Target, probable chorismate pyruvate-lyase from Piscirickettsiaceae: MPDLTVQSLRQTLAQASWQPERLIQRVAPPDSLRPWLIDRGSLTQNLRRLCPNLSVAVMDEGEQRPTRQEARALQRAPMRRCWVRTVRLHCHGQTWVYARTVIPDLGPGNPWYSLKQLGNQPLGEVLFNTPNLIRSDFQLARVHSNAFARQSLFSNAGTPLLLTEVLTDTLAARL

Starting nanobody (VHH): EVQLVESGGGVVQPGGSLRLSCVASRILKDYVFRAWYRQTPGNQRDWLATIMPKKAWYYADSVKGRFTVSRDNAKNTVYLQMNSLRPEDTALYYCRDVGQGYWGQGTLVTVSS

Predicted structure:
Amino acid sequence: MPDLTVQSLRQTLAQASWQPERLIQRVAPPDSLRPWLIDRGSLTQNLRRLCPNLSVAVMDEGEQRPTRQEARALQRAPMRRCWVRTVRLHCHGQTWVYARTVIPDLGPGNPWYSLKQLGNQPLGEVLFNTPNLIRSDFQLARVHSNAFARQSLFSNAGTPLLLTEVLTDTLAARL
Amino acid sequence: EVQLVESGGGVVQPGGSLRLSCVASRILKDYVFRAWYRQTPGNQRDWLATIMPKKAWYYADSVKGRFTVSRDNAKNTVYLQMNSLRPEDTALYYCRDVGQGYWGQGTLVTVSS
């Protein structure tokens, strides 16, 4: 798949046919990729074990409108602006994952507020150190012939964070 | 470098059980990513199960409920416990280290009366 921009990633995810995790056969990923799409642990931590030099590039972050699908997943009114962070994870110059994080109402009283200061630090490594973290079942989609996305909602004290991760065809071929 | 050696294959009747072992020649830094596959003649290897970190185990639908993976870190060994075996489970069974991509040589399982 060609490299995605922030806007083309947003549009790809907005146009995707999302399926609940239990219907993974409709998404039809390669069998060996299935564990990586549904594992509840940190994808970033797992990938760093495969590639110790795995790096994060921040593509964009700031207040932006979520997609309609993201707003629905967050149970928020459409068109309300959210904090959106988009990153690439790469191993030796090859993009393995695109990650898009959407957080409504990210101000000083929000338990996710410290994530504004994340810099190039991978979100997954910080997120999974949160006590009493709750993660929803995944929504899954095929976003390219051999590239797949997973989406889940994290909750901290009732406050949501939506994470969407695209596992590229480059990563899928490695697995 | 690293060698993976499968053992425990053999001949068993339908409904029987076998326990396969996969021993690594040394502890791997990414040892938590171990997978089992099987292959029948003329076909590609079929994925069966993957061990992920923090006791997360994933199974193909065809073996879920009948096969169980486990590991013994002290022995550098992962196991595939196979119960309620069927003739269609007859295959060469492989262990794979996903981190480095290494394969074992395979161990043959035959399920026949």

Every structure and every effect described here was computed from a predicted interface, and none has been confirmed by experiment. Residues in both chains are numbered sequentially, so nanobody positions do not follow an antibody numbering scheme.

### V98H

The first candidate changed one residue in CDR3 of the nanobody. Val98 held the target's Arg174 through a backbone hydrogen bond, a contact that does not directly use its side chain. The substitution was computed to be strongly unfavorable, and the starting design remained the template. The model reached no reliable placement for His98, so its contacts cannot be read. Histidine is larger and more polar than valine, and it may have been hard to accommodate in this setting.

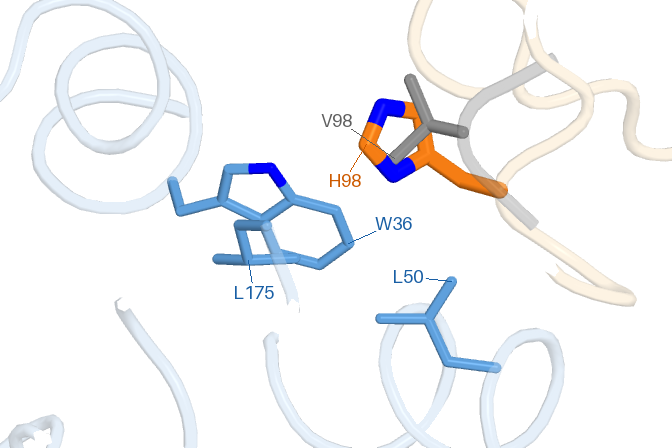
V98H in CDR3, with the old side chain in gray, the new one in orange and the target's Trp36, Leu50 and Leu175 in blue. Only one of the repeated predictions is pictured each time, with dashes for its possible hydrogen bonds; some don't hold up in repeat predictions, and the text doesn't count them.

### M52E/Y58G/R96W

This candidate touched two CDR2 residues and one in CDR3. In the template, Met52 packed on the target's Pro35, Trp36 and Asp39. Tyr58 packed on Pro35, Ile38 and Asp39 and also hydrogen-bonded to Asp39, while the side chain of Arg96 hydrogen-bonded to the backbone of Leu175. Together the substitutions were predicted to impair binding severely, and the template stood. No trustworthy arrangement emerged for the new residues. One plausible contributor is Glu52, which would bring negative charge close to the target's Asp39, but the three effects cannot be separated.

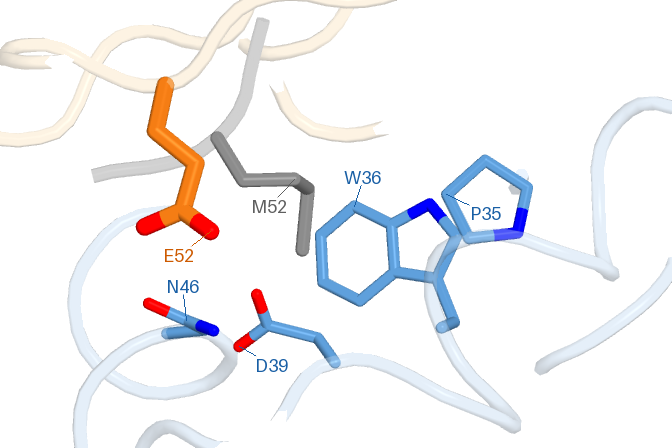
M52E, laid onto the template's pose, beside the target's Pro35, Trp36, Asp39 and Asn46.

### F33W/Y58R/V98D

Here one residue changed in each CDR. Phe33, in CDR1, packed on the target's Trp36, Asn46, Arg49 and Leu50; Tyr58 made the contacts with Pro35, Ile38 and Asp39 already described; Val98 supplied its backbone hydrogen bond to Arg174. The combination was computed to be highly unfavorable and was not carried forward. Again the predicted pose was too uncertain to interpret. Arg58 lacks the aromatic ring that had packed on Pro35 and Ile38, which may be part of the cause, though nothing here isolates it from the other two changes.

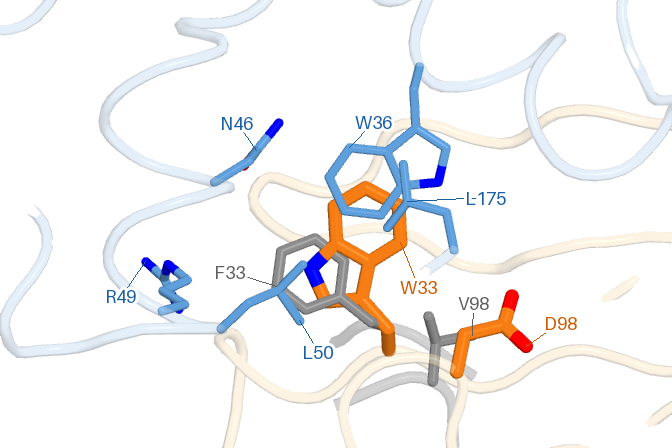
F33W and V98D, laid onto the template's pose, with the target's Trp36, Asn46, Arg49, Leu50 and Leu175.

### T50E/V98A/G99S

Thr50, in CDR2, packed on the target's Pro35. In CDR3, Val98 and Gly99 each gave a backbone hydrogen bond to Arg174. Changing all three was predicted to impair binding, by a clear but less drastic margin than in the earlier candidates, and the template was kept. The model offered no dependable view of the altered contacts. A charged glutamate is a poor match for the nonpolar surface of Pro35, which may have counted against the set, but the share of each substitution is unknown.

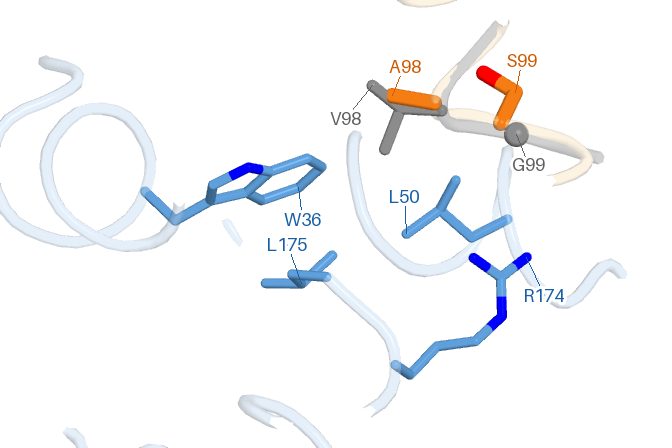
V98A and G99S, laid onto the template's pose, near the target's Trp36, Leu50, Arg174 and Leu175.

### Y31E/F33I/V98H

This candidate returned to histidine at position 98, now alongside two CDR1 substitutions. Tyr31 had no steady contact with the target, Phe33 packed on Trp36, Asn46, Arg49 and Leu50, and Val98 kept its backbone hydrogen bond to Arg174. The trio was computed to be strongly favorable and became the new template. Glu31 formed a salt bridge with Arg49, along with a backbone hydrogen bond to it. Ile33 kept Trp36, Asn46 and Arg49 but gave up Leu50, while His98 packed on Leu50 and Leu175. Two contacts disappeared: Pro53 with Asn46, and the backbone of Gly99 with Arg174. Opposite charges meeting at Arg49 offer a likely reason, but the gain belongs to the set. V98H alone had fared badly, so its value seems to depend on its surroundings.

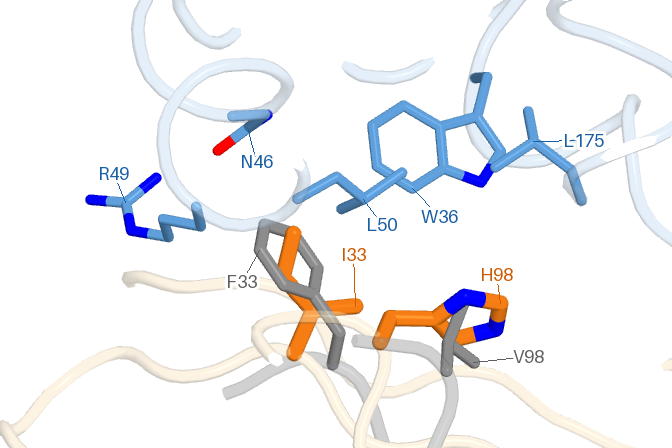
F33I and V98H facing the target's Trp36, Asn46, Arg49, Leu50 and Leu175.

### I33D/Y58V/G99W

From the new template, Ile33 was replaced where it packed on Trp36, Asn46 and Arg49, and Tyr58 where it packed on Pro35, Ile38 and Asp39 and hydrogen-bonded to Asp39. Gly99, the third site, made only marginal contact with Arg49 and Leu50. The candidate was predicted to be far weaker than the template, which did not change. No new contacts could be assigned with confidence. Valine keeps some nonpolar character at position 58 but has neither tyrosine's ring nor its hydroxyl, a loss that may have mattered here among the three.

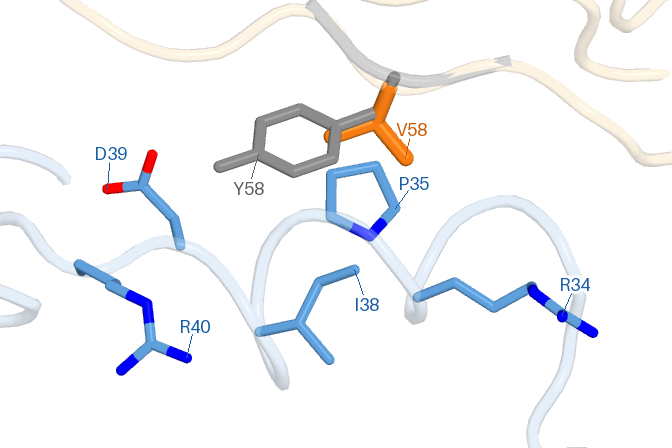
Y58V, laid onto the template's pose, with the target's Arg34, Pro35, Ile38, Asp39 and Arg40.

### M52Y

A single CDR2 substitution tested Met52, which packed on the target's Pro35, Trp36 and Asp39. It was computed to be strongly unfavorable, leaving the template as it was. The placement of Tyr52 was unreliable, so the model shows no specific clash or lost contact. Tyrosine is bulkier and more rigid than methionine, and the flexible side chain may simply suit this surface better.

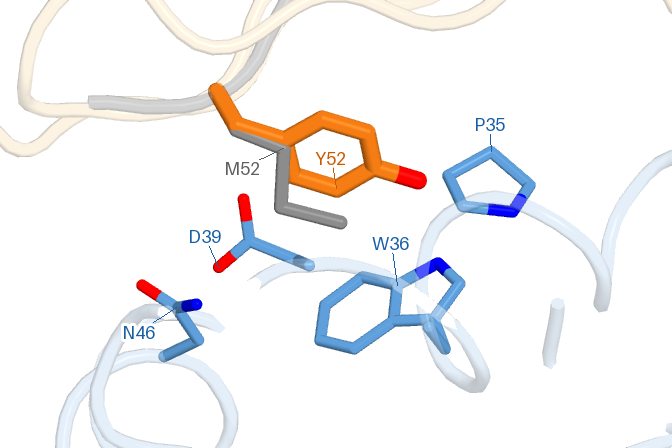
M52Y, laid onto the template's pose, with the target's Pro35, Trp36, Asp39 and Asn46.

### E31K/I33L/G99D

Glu31 held Arg49 through a salt bridge and a backbone hydrogen bond, Ile33 packed on Trp36, Asn46 and Arg49, and Gly99 lay at the edge of Arg49 and Leu50. Exchanging all three was predicted to impair binding greatly, and the template was retained. This time the contacts could be read. Lys31 kept only the backbone hydrogen bond, Leu33 lost Asn46, and Asp99 gained packing and a salt bridge with Arg49. Pro53 also picked up Asn46, while His98 lost Leu50. Lysine puts positive charge beside the positively charged Arg49, a probable liability that the new acid at position 99 did not offset.

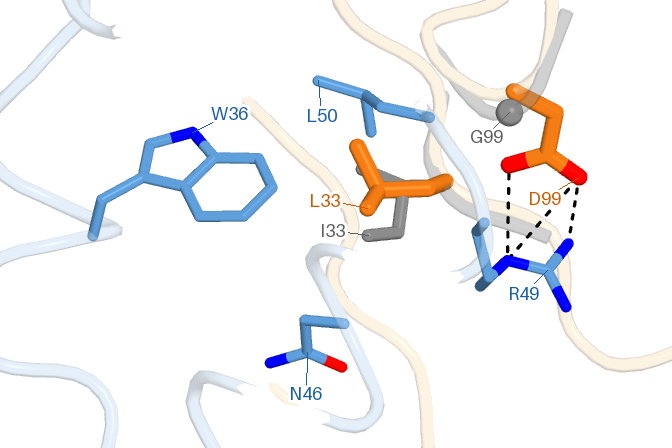
I33L and G99D around the target's Trp36, Asn46, Arg49 and Leu50.

### I33L

The leucine was then examined by itself. Ile33 packed on the target's Trp36, Asn46 and Arg49. Despite the close similarity of the two residues, the substitution was computed to be strongly unfavorable, and isoleucine stayed in the template. Leu33 still packed on Asn46 and Arg49 but no longer on Trp36. Leucine and isoleucine match in size and polarity, so the difference probably lies in side-chain shape. Even so, one lost contact hardly explains so large an effect.

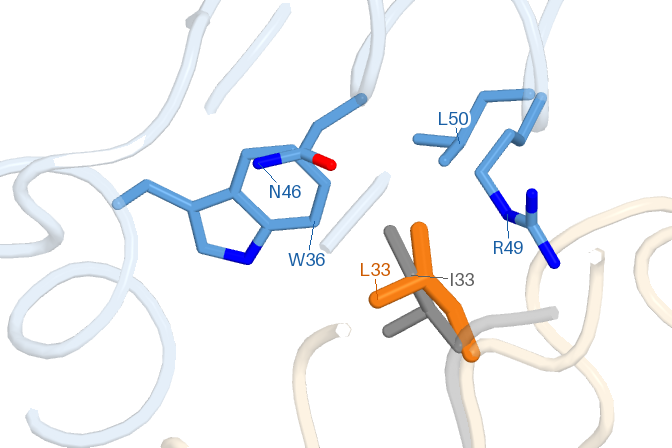
I33L beside the target's Trp36, Asn46, Arg49 and Leu50.

### V32D

Val32, in CDR1, had packed on Arg49 in the starting design but had no steady contact with the target in the current template. Replacing it with aspartate was predicted to improve binding clearly, and Asp32 entered the template. The new side chain formed a salt bridge with Arg49. Since this was the only change, the benefit can be assigned to it, and the likely reason is simple: an acid suits a basic partner better than valine does.

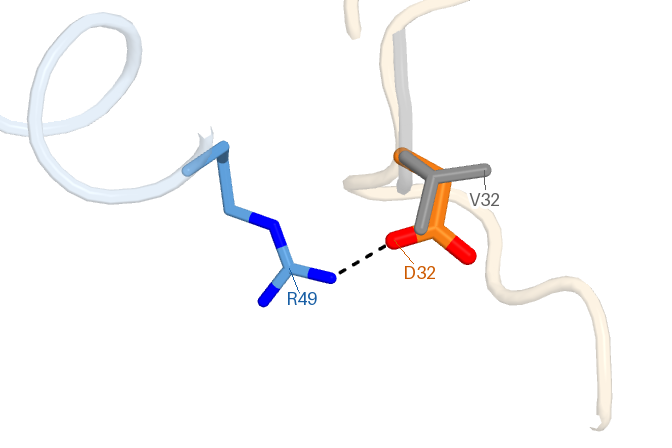
V32D and the target's Arg49.

### Y58K

Tyr58 was changed alone in this candidate. It packed on the target's Pro35, Ile38 and Asp39 and hydrogen-bonded to Asp39. Lysine here was computed to be highly unfavorable, so the template kept its tyrosine. No confident contacts were available for Lys58. Its positive charge might have been expected to suit Asp39, but lysine has no aromatic ring to rest against Pro35 and Ile38, and that loss may have outweighed any attraction.

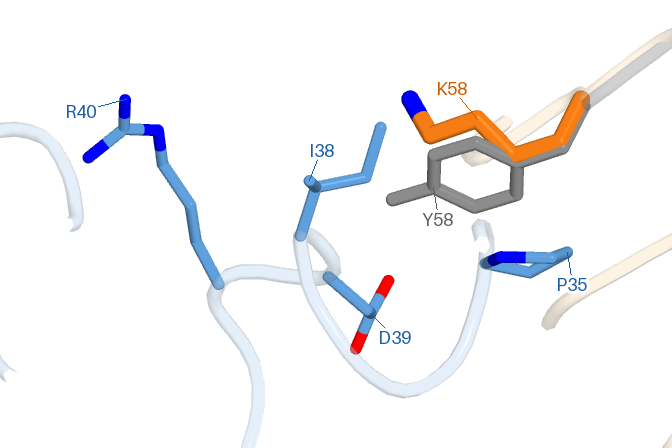
Y58K, laid onto the template's pose, with the target's Pro35, Ile38, Asp39 and Arg40.

### E31P

In this template Glu31 packed on Arg49, next to the salt bridge made by Asp32. Proline at position 31 was predicted to impair binding, and the substitution was dropped. Pro31 made a backbone hydrogen bond to Arg49, but other contacts vanished: the Asp32 salt bridge, the hydrogen bond from the Tyr37 side chain to the backbone of Leu175, and the backbone hydrogen bond from His98 to Arg174. Proline has no charge to offer Arg49 and is unusually rigid, which may have disturbed its neighbors.

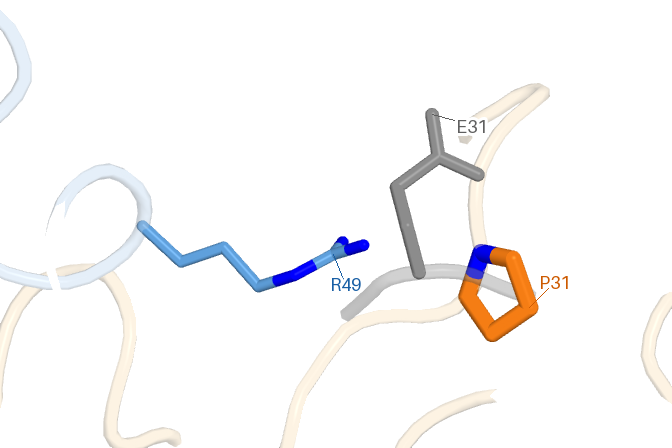
E31P at the target's Arg49.

### A56R

Ala56, in CDR2, only grazed the target's Asp39. Substituting arginine was computed to be favorable by a clear margin, and the template was updated to carry Arg56. The longer side chain packed on Asp39 and formed a salt bridge with it. With no other change present, the improvement can be credited to this position, most likely because opposite charges now meet where alanine had offered almost nothing.

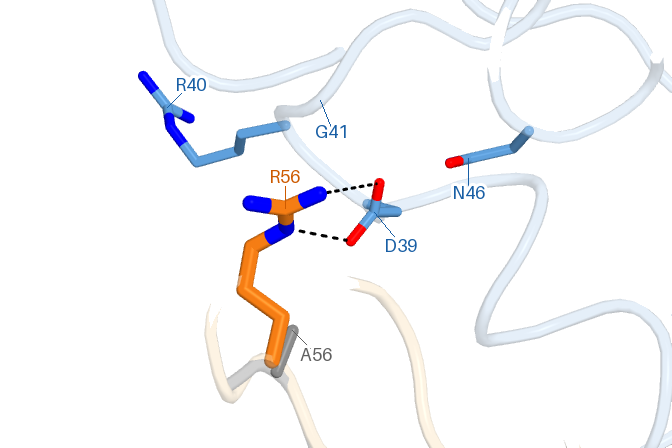
A56R with the target's Asp39, Arg40, Gly41 and Asn46.

### L28I/E31D/M52F

Leu28, in CDR1, had no steady target contact. Glu31 packed on Arg49 and formed a salt bridge with it, and Met52 packed on Pro35, Trp36 and Asp39. The three substitutions together were predicted to impair binding, and none was adopted. Ile28 remained without steady contact. Phe52 kept all three of methionine's partners and added Asn46, whereas Asp31 retained only a backbone hydrogen bond to Arg49. Aspartate is shorter than glutamate and may not reach as well, but the combined test cannot settle which change was costly.

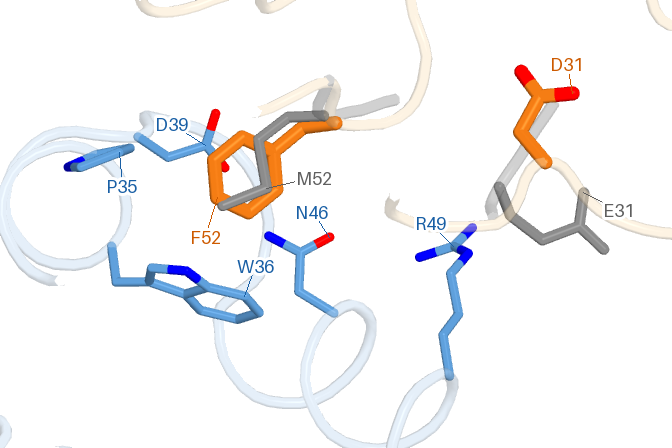
M52F and E31D near the target's Pro35, Trp36, Asp39, Asn46 and Arg49.

### D32W

Asp32 formed a salt bridge with the target's Arg49. Exchanging it for tryptophan was computed to be unfavorable, and aspartate was kept. Trp32 had only slight contact with Arg49; Pro53 began to pack there, while Glu31 lost its packing. A large aromatic surface apparently did not make up for the missing negative charge.

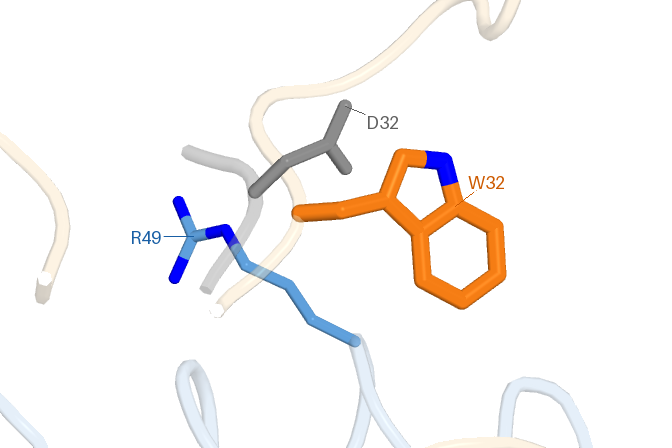
D32W and the target's Arg49.

### D32Q/Y58R/D97S

Asp32 again supplied the salt bridge to Arg49, and Tyr58 its packing on Pro35, Ile38 and Asp39 with the hydrogen bond to Asp39. Asp97, in CDR3, had only a faint contact with Leu50. The joint substitution was predicted to impair binding severely, and the template held. The pose was not reliable enough to show what replaced these contacts. Glutamine is polar but uncharged, so losing the attraction to Arg49 is one possible cause, inseparable here from the other two changes.

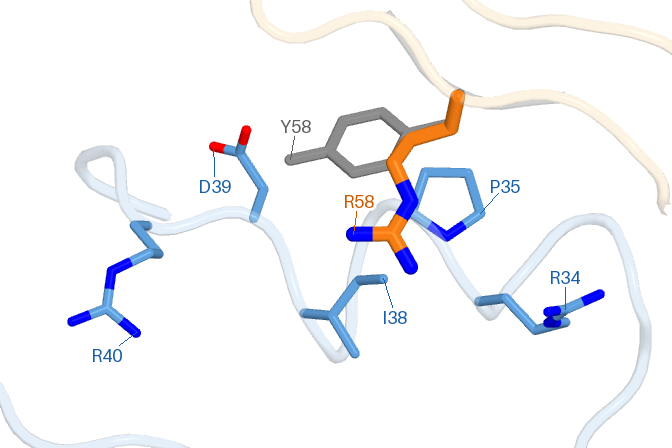
Y58R, laid onto the template's pose, with the target's Arg34, Pro35, Ile38, Asp39 and Arg40.

### P53L

Pro53, in CDR2, made slight contact with the target's Asn46. Leucine in its place was computed to be unfavorable, and proline remained. Leu53 packed on Arg49, but Glu31 lost its own packing there. A nonpolar side chain may be a poor exchange for an acidic one beside a positively charged residue.

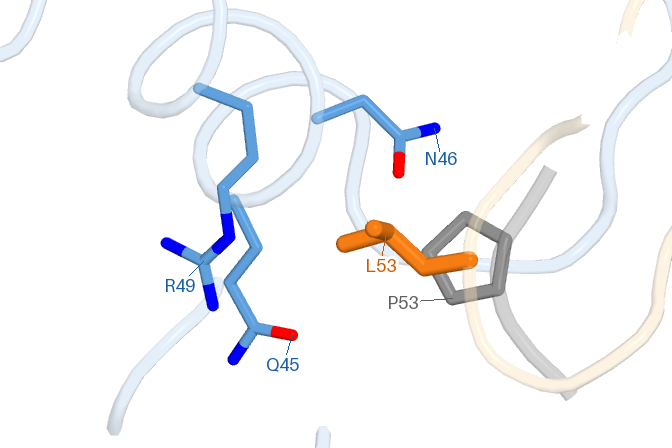
P53L with the target's Gln45, Asn46 and Arg49.

### The best design and what the target favors

The best design overall was the template carrying Y31E, V32D, F33I, A56R and V98H, predicted to be far better than the starting nanobody.

Final nanobody: EVQLVESGGGVVQPGGSLRLSCVASRILKDEDIRAWYRQTPGNQRDWLATIMPKKRWYYADSVKGRFTVSRDNAKNTVYLQMNSLRPEDTALYYCRDHGQGYWGQGTLVTVSS

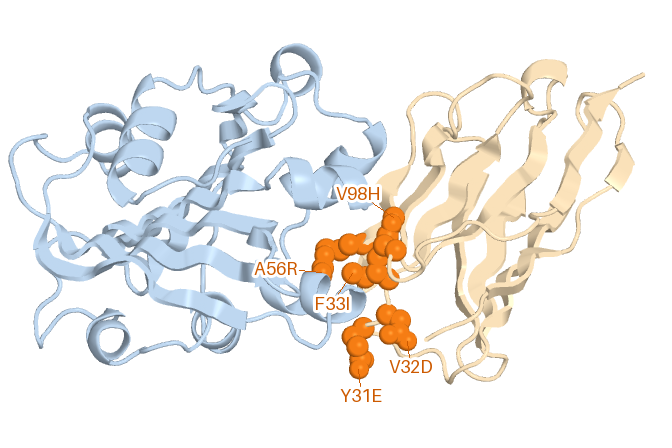
The whole final complex, with the target in pale blue, the nanobody in pale orange and the side chains that differ from the start as orange spheres.

The predictions favor acidic side chains facing the target's Arg49. Asp32 has the firmest support, since it improved on valine and tryptophan did worse, each tested alone. Glu31 arrived within a favorable set; proline alone was unfavorable there, while lysine and aspartate were tried only in combinations that lost ground.

At Asp39 they favor a basic side chain from position 56, where arginine helped by itself. The same reasoning does not extend to position 58. Tyrosine is preferred there, packing on Pro35 and Ile38 as well as bonding to Asp39: lysine alone was strongly unfavorable, and glycine, valine and arginine appeared only in losing combinations.

The nonpolar surface around Pro35 and Trp36 appears to want snug, uncharged side chains. Met52 is favored over tyrosine, with phenylalanine unresolved, and Ile33 over even leucine. Thr50 also packs on Pro35, though its replacement was tested only within a set. Trp47, against Asp31, Ser32 and Pro35, and Asp61, in a salt bridge with Arg34, were never varied, so keeping them is prudent rather than proven.

His98 packs on Leu50 and Leu175 and hydrogen-bonds to Arg174, but it is favored only in context, having been unfavorable in the starting design. The clearest things to avoid are positive charge at position 58, loss of the acid at position 32 and leucine at positions 33 and 53.